# Designing a minibinder for a plastocyanin-like domain

The target is a plastocyanin-like domain-containing protein from Actinomycetes.

Target sequence: METLRRAQSATTRQFDFRRMSVDGYDEQVWTINGQVFSPTTILARPRLDTVELWRFTSDFHHPIHTHLAHFQVVGRDGGSPDPADAGWKDVVDLRPYEVVEVLVRFRGYRGRYVLRCHHLEHEDMAMMANFQVT

Starting binder: GLEELQHRLLDMIFDAKTDEELDEALDLFEDFIEMVRAMLEDPDYDFTEEAYRYWREILPDDEFVLEMYRRYARR

The two are predicted to dock like this:
């Protein structure tokens, strides 16, 4: 089992999970980086076999999930991860206004992956986005 | 194997250019999901413990992705 370190990361990315007003919607909607789900929007293009640091930020309780991928939590609100954060995970809980940092490395397959909030009500409103491993 | 097929089917969905291509890809992905469900429910199918746990976890996520694309992803 591989343990990633911050010094290995070549790229830092931020993904902001937030409810906000968006043109074309009568009420606020759940977004990632200000966008509603679109099948043609690619949020990020990590390269296979490179290490990246991903920073998740939040306005509410959002359990963040990566479909088909795992990450290691390395920071929470500027400090150490909680004991429950240990290991390779595909979900991490964010509390309101919490900042969580993870290290990720895609080793298996190029192609399309999904990042989403795993909260049932937010899922129903498509709080998700595509990224592409190249 | 099954994991490679999963990735290929997801790529077909994401890369579809027309509603017809999207529908075709979604139908194939649904067929894949039902095949894996049948394998998980078959007491004679010999998954390793690791593979069984993986597919039990991932299949609901695949179903969710299928549903979201059927609902929101017209071209």
């Amino acid at each position: 089992m591989e343990t990633l370190r911050r010094a290995q990361s070549a790229t830092t990315r931020q993904f902001d999970f937030r409810r906000m007003s968006v043109d074309g919607y009568d009420e606020q909607v759940w977004t990632i980086n200000g966008q509603v789900f679109s099948p043609t929007t690619i949020l990020a293009r990590p390269r296979l076999d490179t290490v990246e640091l991903w920073r998740f930020t939040s306005d509410f309780h959002h359990p963040i999930h990566t479909h088909l991928a795992h990450f290691q939590v390395v920071g929470r609100d500027g400090g150490s991860p909680d004991p429950a954060d240990a290991g390779w995970k595909d979900v991490v809980d964010l509390r309101p206004y919490e900042v969580v940092e993870v290290l990720v490395r895609f080793r298996g397959y190029r192609g399309r992956y999904v990042l989403r909030c795993h909260h049932l009500e937010h899922e129903d409103m498509a709080m998700m986005a595509n990224f592409q491993v190249t | 194997g099954l994991e490679e097929l999963q990735h290929r089917l997801l790529d077909m969905i994401f890369d579809a250019k027309t509603d017809e291509e999207l529908d075709e890809a979604l139908d194939l992905f649904e067929d894949f999901i039902e095949m894996v469900r049948a394998m998980l429910e078959d007491p004679d199918y010999d998954f390793t413990e690791e593979a069984y746990r993986y597919w039990r976890e991932i299949l609901p996520d695949d179903e969710f992705v299928l549903e979201m694309y059927r609902r929101y992803a017209r071209r």

All structures here are computed, so every effect on binding is a prediction rather than a measurement.

## The binder's first and third helices

Round 1 tries Asp61His+Asp62Gln+Tyr72Trp in helix 3, and the design ranks lower than the start. Neither has a reliable predicted placement on the target, so contacts cannot explain the difference.

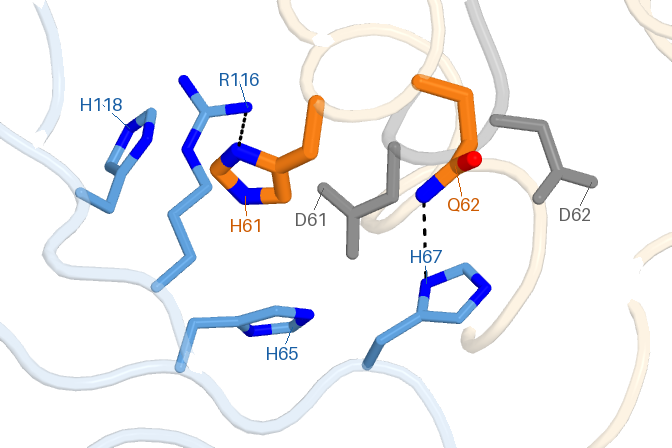
Asp61His and Asp62Gln near target His65, His67, Arg116 and His118, with old side chains gray, new ones orange and target residues blue, as in all close-ups. Throughout, dashed lines are the polar contacts of just the one model drawn; the description keeps to bonds found in a majority of the models.

In round 2, Phe64Tyr ranks about level with the start. The swap adds a hydroxyl to a ring in helix 3, and the binder's position stays uncertain.

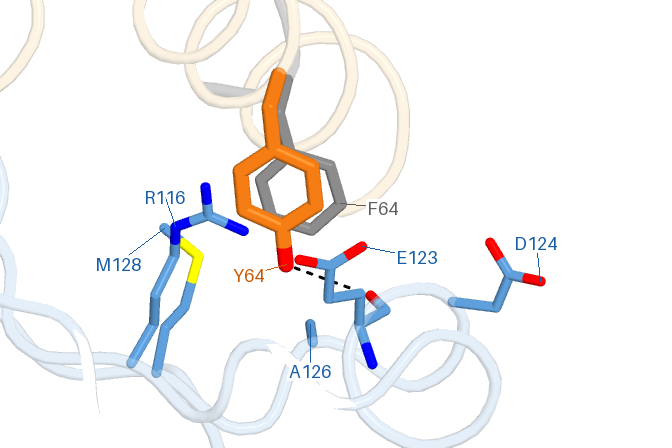
Phe64Tyr with target Arg116, Glu123 and Met128.

Glu4Ile+Phe14His+Val65Gln, in round 3, ranks lower. These swaps span helices 1 and 3, and again there is no dependable interface to interpret.

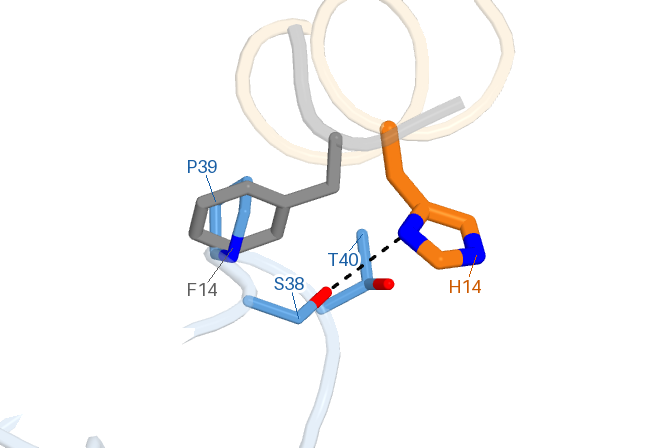
Phe14His by target Ser38, Pro39 and Thr40, with the old binder overlaid on the new pose.

Round 4 makes Met68Pro, which ranks lower. Proline lacks a backbone NH and may disrupt helix 3, though the unsettled pose cannot confirm this.

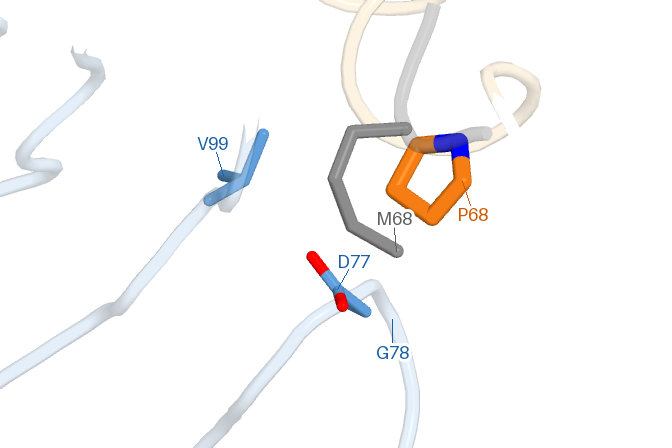
Met68Pro by target Asp77, Gly78 and Val99, with the old binder overlaid on the new pose.

With Tyr54Asn+Ile58Leu+Tyr69Trp, round 5 ranks lower. These helix 3 swaps leave the docking unresolved, and the start remains the best design so far.

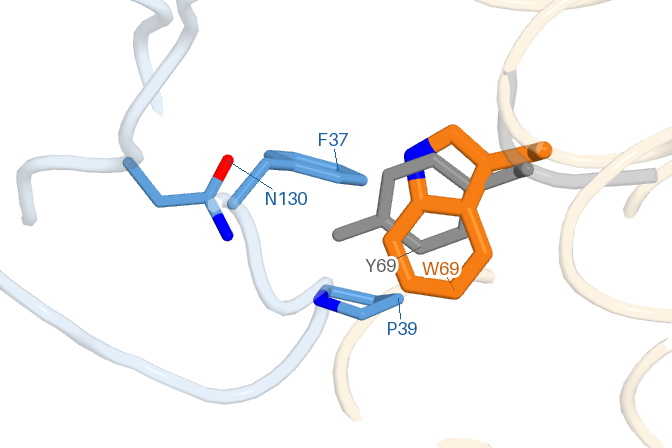
Tyr69Trp with target Phe37, Pro39 and Asn130.

Round 6 brings Gln6Asn+Leu10Glu+Val65Ile and ranks far higher, becoming the best design so far. A well-defined pose now appears. From helix 1, Asn6 rests against target Leu68 and Glu10 hydrogen-bonds to target His67. From helix 3, Ile65 lies against target His67 and Val114. Polar bonding and nonpolar packing around one histidine may anchor both helices, but no single swap can take the credit.

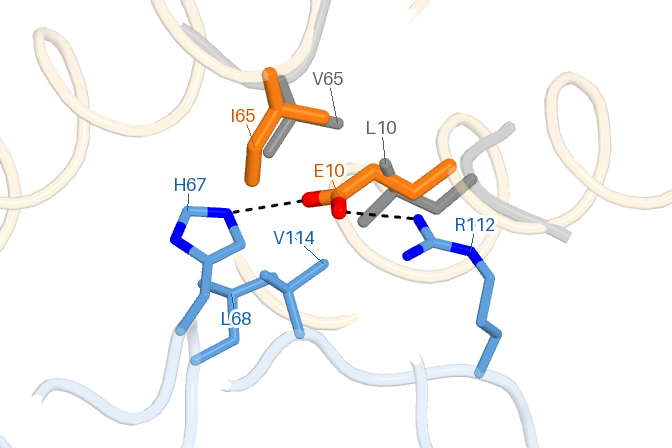
Leu10Glu and Val65Ile with target His67, Leu68, Arg112 and Val114.

## Around target Arg116 and the histidines

In round 7, Phe64Asp ranks far lower. The binder's phenylalanine lies against target Arg116 and Met128; with aspartate, the pose becomes unreliable. A nearby arginine might seem to invite an acid, but this spot probably needs nonpolar cover for the methionine and the arginine's carbon chain.

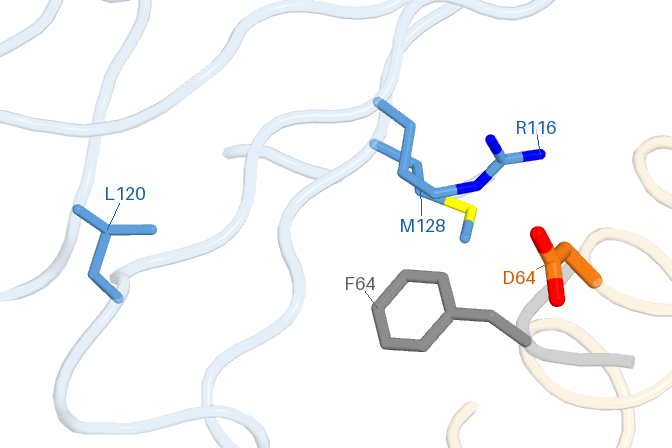
Phe64Asp with target Arg116, Leu120 and Met128.

Asp11Ser+Asp61Glu+Tyr69Phe ranks lower in round 8. Binder Asp11 hydrogen-bonds to target Tyr109 and the Arg112 backbone, while serine only grazes that region. Glu61 keeps the salt bridge to target Arg116, but of the hydrogen bonds to His65, His67 and His118, only the last survives. Phe69, lacking a hydroxyl, loses the bond to target Asn130, and it keeps Phe37 while leaving Pro39 and Met128. Any of these losses could contribute.

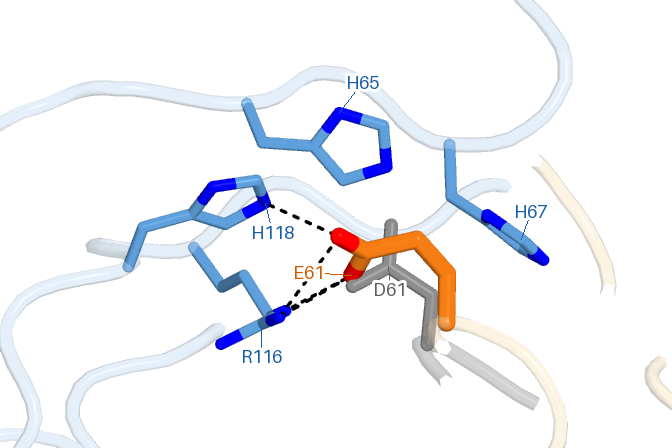
Asp61Glu with target His65, His67, Arg116 and His118.

Round 9 tests Phe14Met+Asp61His+Ile65Leu, which ranks far lower. The binder shifts, and Met14 retains only target Ile42 from the ring's broad patch. His61 still bonds to target His67 but gives up the Arg116 salt bridge, and Leu65 trades target His67 and Val114 for Arg112. Disturbing several anchors together plausibly dislodges the pose.

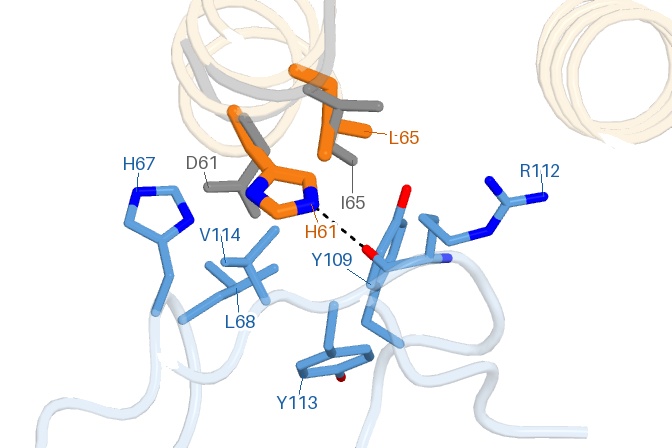
Asp61His and Ile65Leu by target His67, Leu68, Arg112 and Val114, with the old binder overlaid on the new pose.

## Helix 1 and the target's Tyr109–Arg112 stretch

For round 10, Glu3Asp+Glu10Asp+Glu67Ile ranks far lower. Binder position 3 only brushes the target, and 67 has no lasting contact. In a shifted pose, Asp10 exchanges the hydrogen bond to target His67 for a salt bridge and backbone bond with Arg112. The shorter acid may not reach the histidine, and a new salt bridge need not mean a better design.

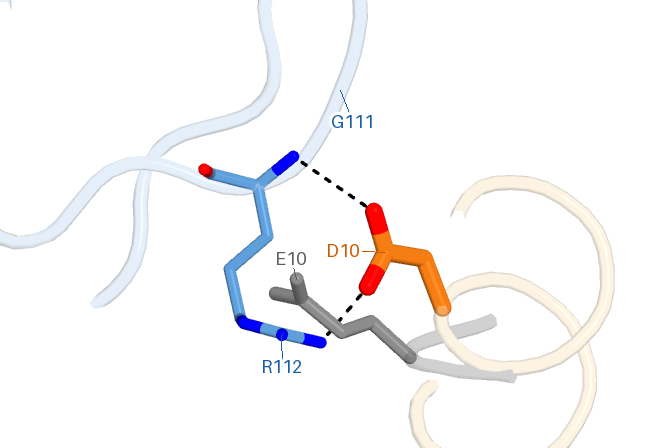
Glu10Asp by target Gly111 and Arg112, with the old binder overlaid on the new pose.

Asp11Asn alone, in round 11, ranks higher and is carried forward. Asn11 keeps the hydrogen bond to the target's Arg112 backbone and now packs against that residue instead of bonding to Tyr109. Binder His7 also gains a bond to the target's Arg110 backbone. A neutral amide can both donate and accept hydrogen bonds, which may suit this exposed backbone better than a carboxylate.

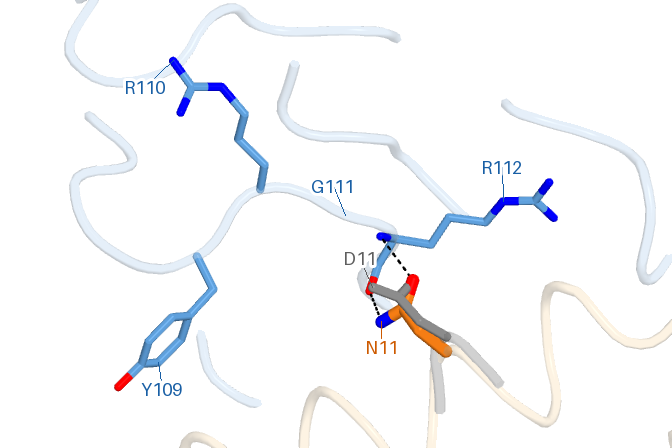
Asp11Asn with target Tyr109, Arg110, Gly111 and Arg112.

## The target's Met125–Met128 patch and Leu68 edge

Round 12 combines Lys17Glu+Pro60Asp+Phe64Val and ranks higher, giving a new best design so far. Binder positions 17 and 60 make no stable target contact before or after. Val64 keeps target Arg116 but releases Leu120, Glu121 and Met128. Meanwhile, binder Met68 gains target Phe37 and Met125, and binder Tyr72 also reaches Met125. The smaller nonpolar residue may let helix 3 settle, though removing proline or changing the charge could matter too.

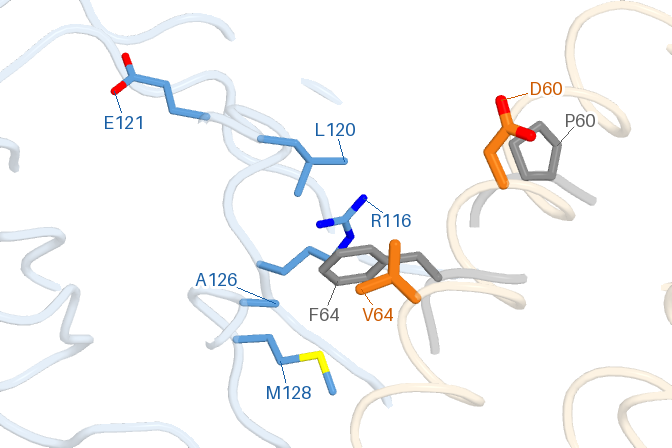
Phe64Val and Pro60Asp with target Arg116, Leu120, Glu121 and Met128.

In round 13, Glu3Ile+Glu4Gln+Ile58Leu ranks far lower. Ile3 remains peripheral, Gln4 still meets target Tyr109, and Leu58 keeps target His67 and Leu68. Binder His7 moves its backbone hydrogen bond from target Arg110 to Arg112, but such modest changes do not explain so large a drop.

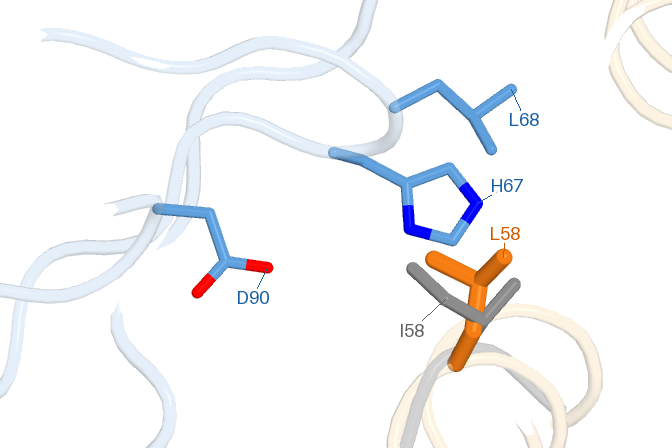
Ile58Leu with target His67, Leu68 and Asp90.

Asp27Glu+Leu28Glu+Glu57Ser leaves the ranking essentially unchanged in round 14 and is not kept. The two helix 2 positions have no regular target partners. Ser57 removes a negative charge near target Asp90, but binder Asp61 loses its hydrogen bond to target His118, so the effects may cancel.

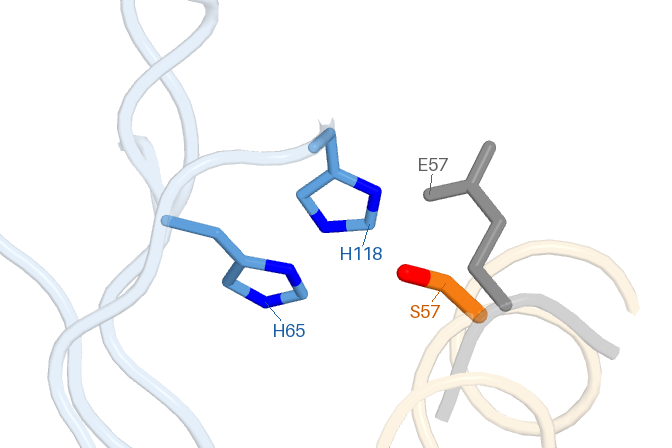
Glu57Ser with target His65 and His118.

Round 15 makes Ile58Asp, and the design ranks lower. Binder Ile58 sits against target His67 and Leu68, which aspartate hardly reaches. A short, charged side chain seems a poor replacement for that nonpolar packing.

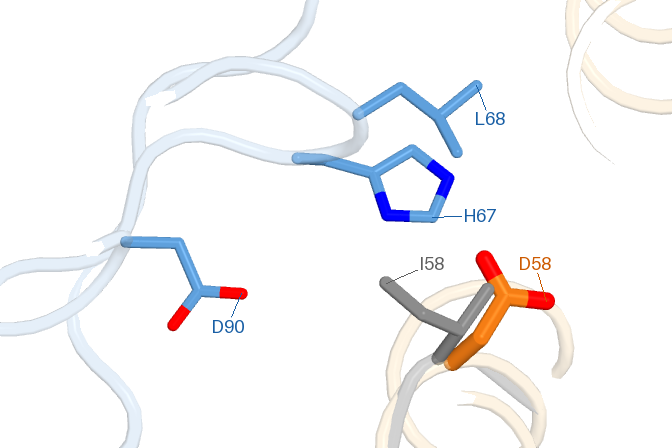
Ile58Asp with target His67, Leu68 and Asp90.

## The histidine cluster and its helix 1 flank

Glu4Phe+Tyr54Phe+Asp61Ile, in round 16, ranks far lower. Phe4 still contacts target Tyr109, and binder position 54 stays marginal. Ile61 fits against target His65, His67 and Arg116, but cannot form aspartate's salt bridge to Arg116 or its hydrogen bonds to His65 and His118. Losing that network is the likeliest cause, although the swap is not tested alone.

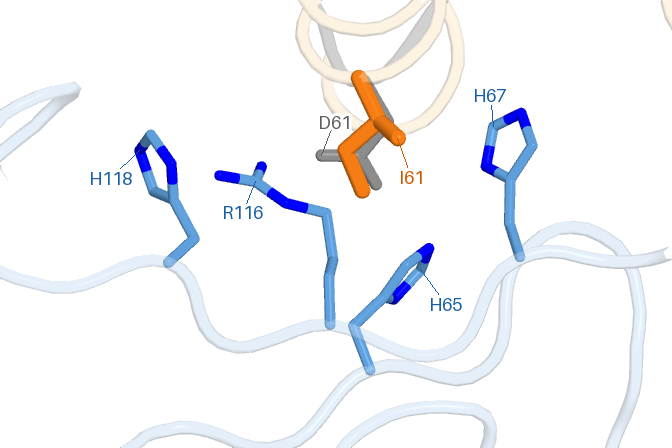
Asp61Ile with target His65, His67, Arg116 and His118.

Round 17 tries Asn6Phe+Glu10Gly+Asn11Asp, which ranks lower. The pose shifts, with Phe6 moving from target Leu68 to Gly111 and Tyr113. Gly10 has no side chain to bond with target His67, and Asp11 leaves the target's Arg112 backbone for Gln132. Helix 1 appears to lose the bonds that position it.

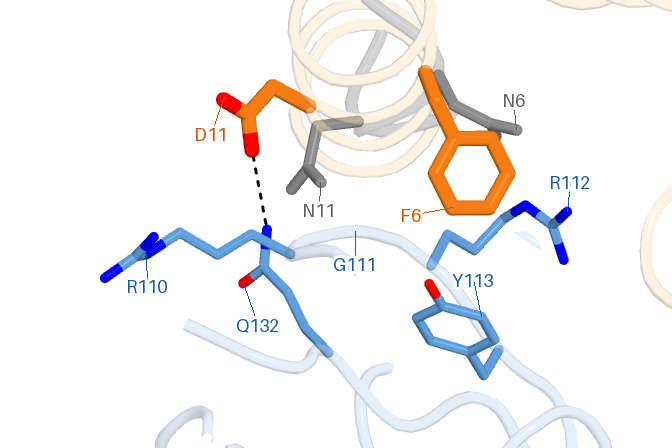
Asn6Phe and Asn11Asp by target Gly111, Arg112, Tyr113 and Gln132, with the old binder overlaid on the new pose.

## The whole interface

The best design overall comes from round 12. It carries Gln6Asn+Leu10Glu+Asp11Asn+Lys17Glu+Pro60Asp+Phe64Val+Val65Ile, ranks far higher than the start, and has a confidently predicted interface.

Final binder: GLEELNHRLENMIFDAETDEELDEALDLFEDFIEMVRAMLEDPDYDFTEEAYRYWREILDDDEVILEMYRRYARR

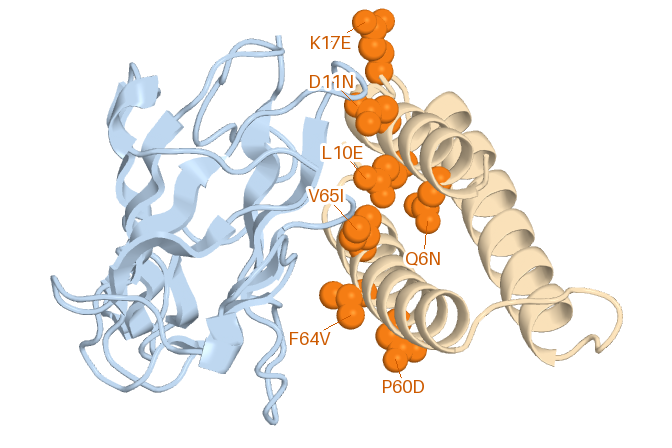
The final complex, with the target pale blue, the binder pale orange and side chains that differ from the start as orange spheres.

The predictions favor a binder that meets this target with helices 1 and 3. On the polar side, they favor a short acid at binder position 61 among target His65, Arg116 and His118, with binder Glu10 and Asp62 bonding to target His67. A neutral amide at binder position 11 suits the target's Arg112 backbone, flanked by binder His7 bonding to the Arg110 backbone and binder Asp15 pairing with Arg112's charge.

For packing, they favor isoleucine at binder positions 58 and 65, around target His67, Leu68 and Val114, and phenylalanine at 14, against target Arg112 and Val114. Position 64 suits an uncharged, nonpolar side chain, for which valine suffices. Binder Met68, Tyr69 and Tyr72 cover the target's Phe37, Pro39, Met125 and Met128 patch, with the Tyr69 hydroxyl reaching target Asn130.

The clearest things to avoid are aspartate at binder positions 58 or 64 and proline at 68. Replacing Asp61 or shortening Glu10 also looks unfavorable, though that evidence comes only from combined swaps.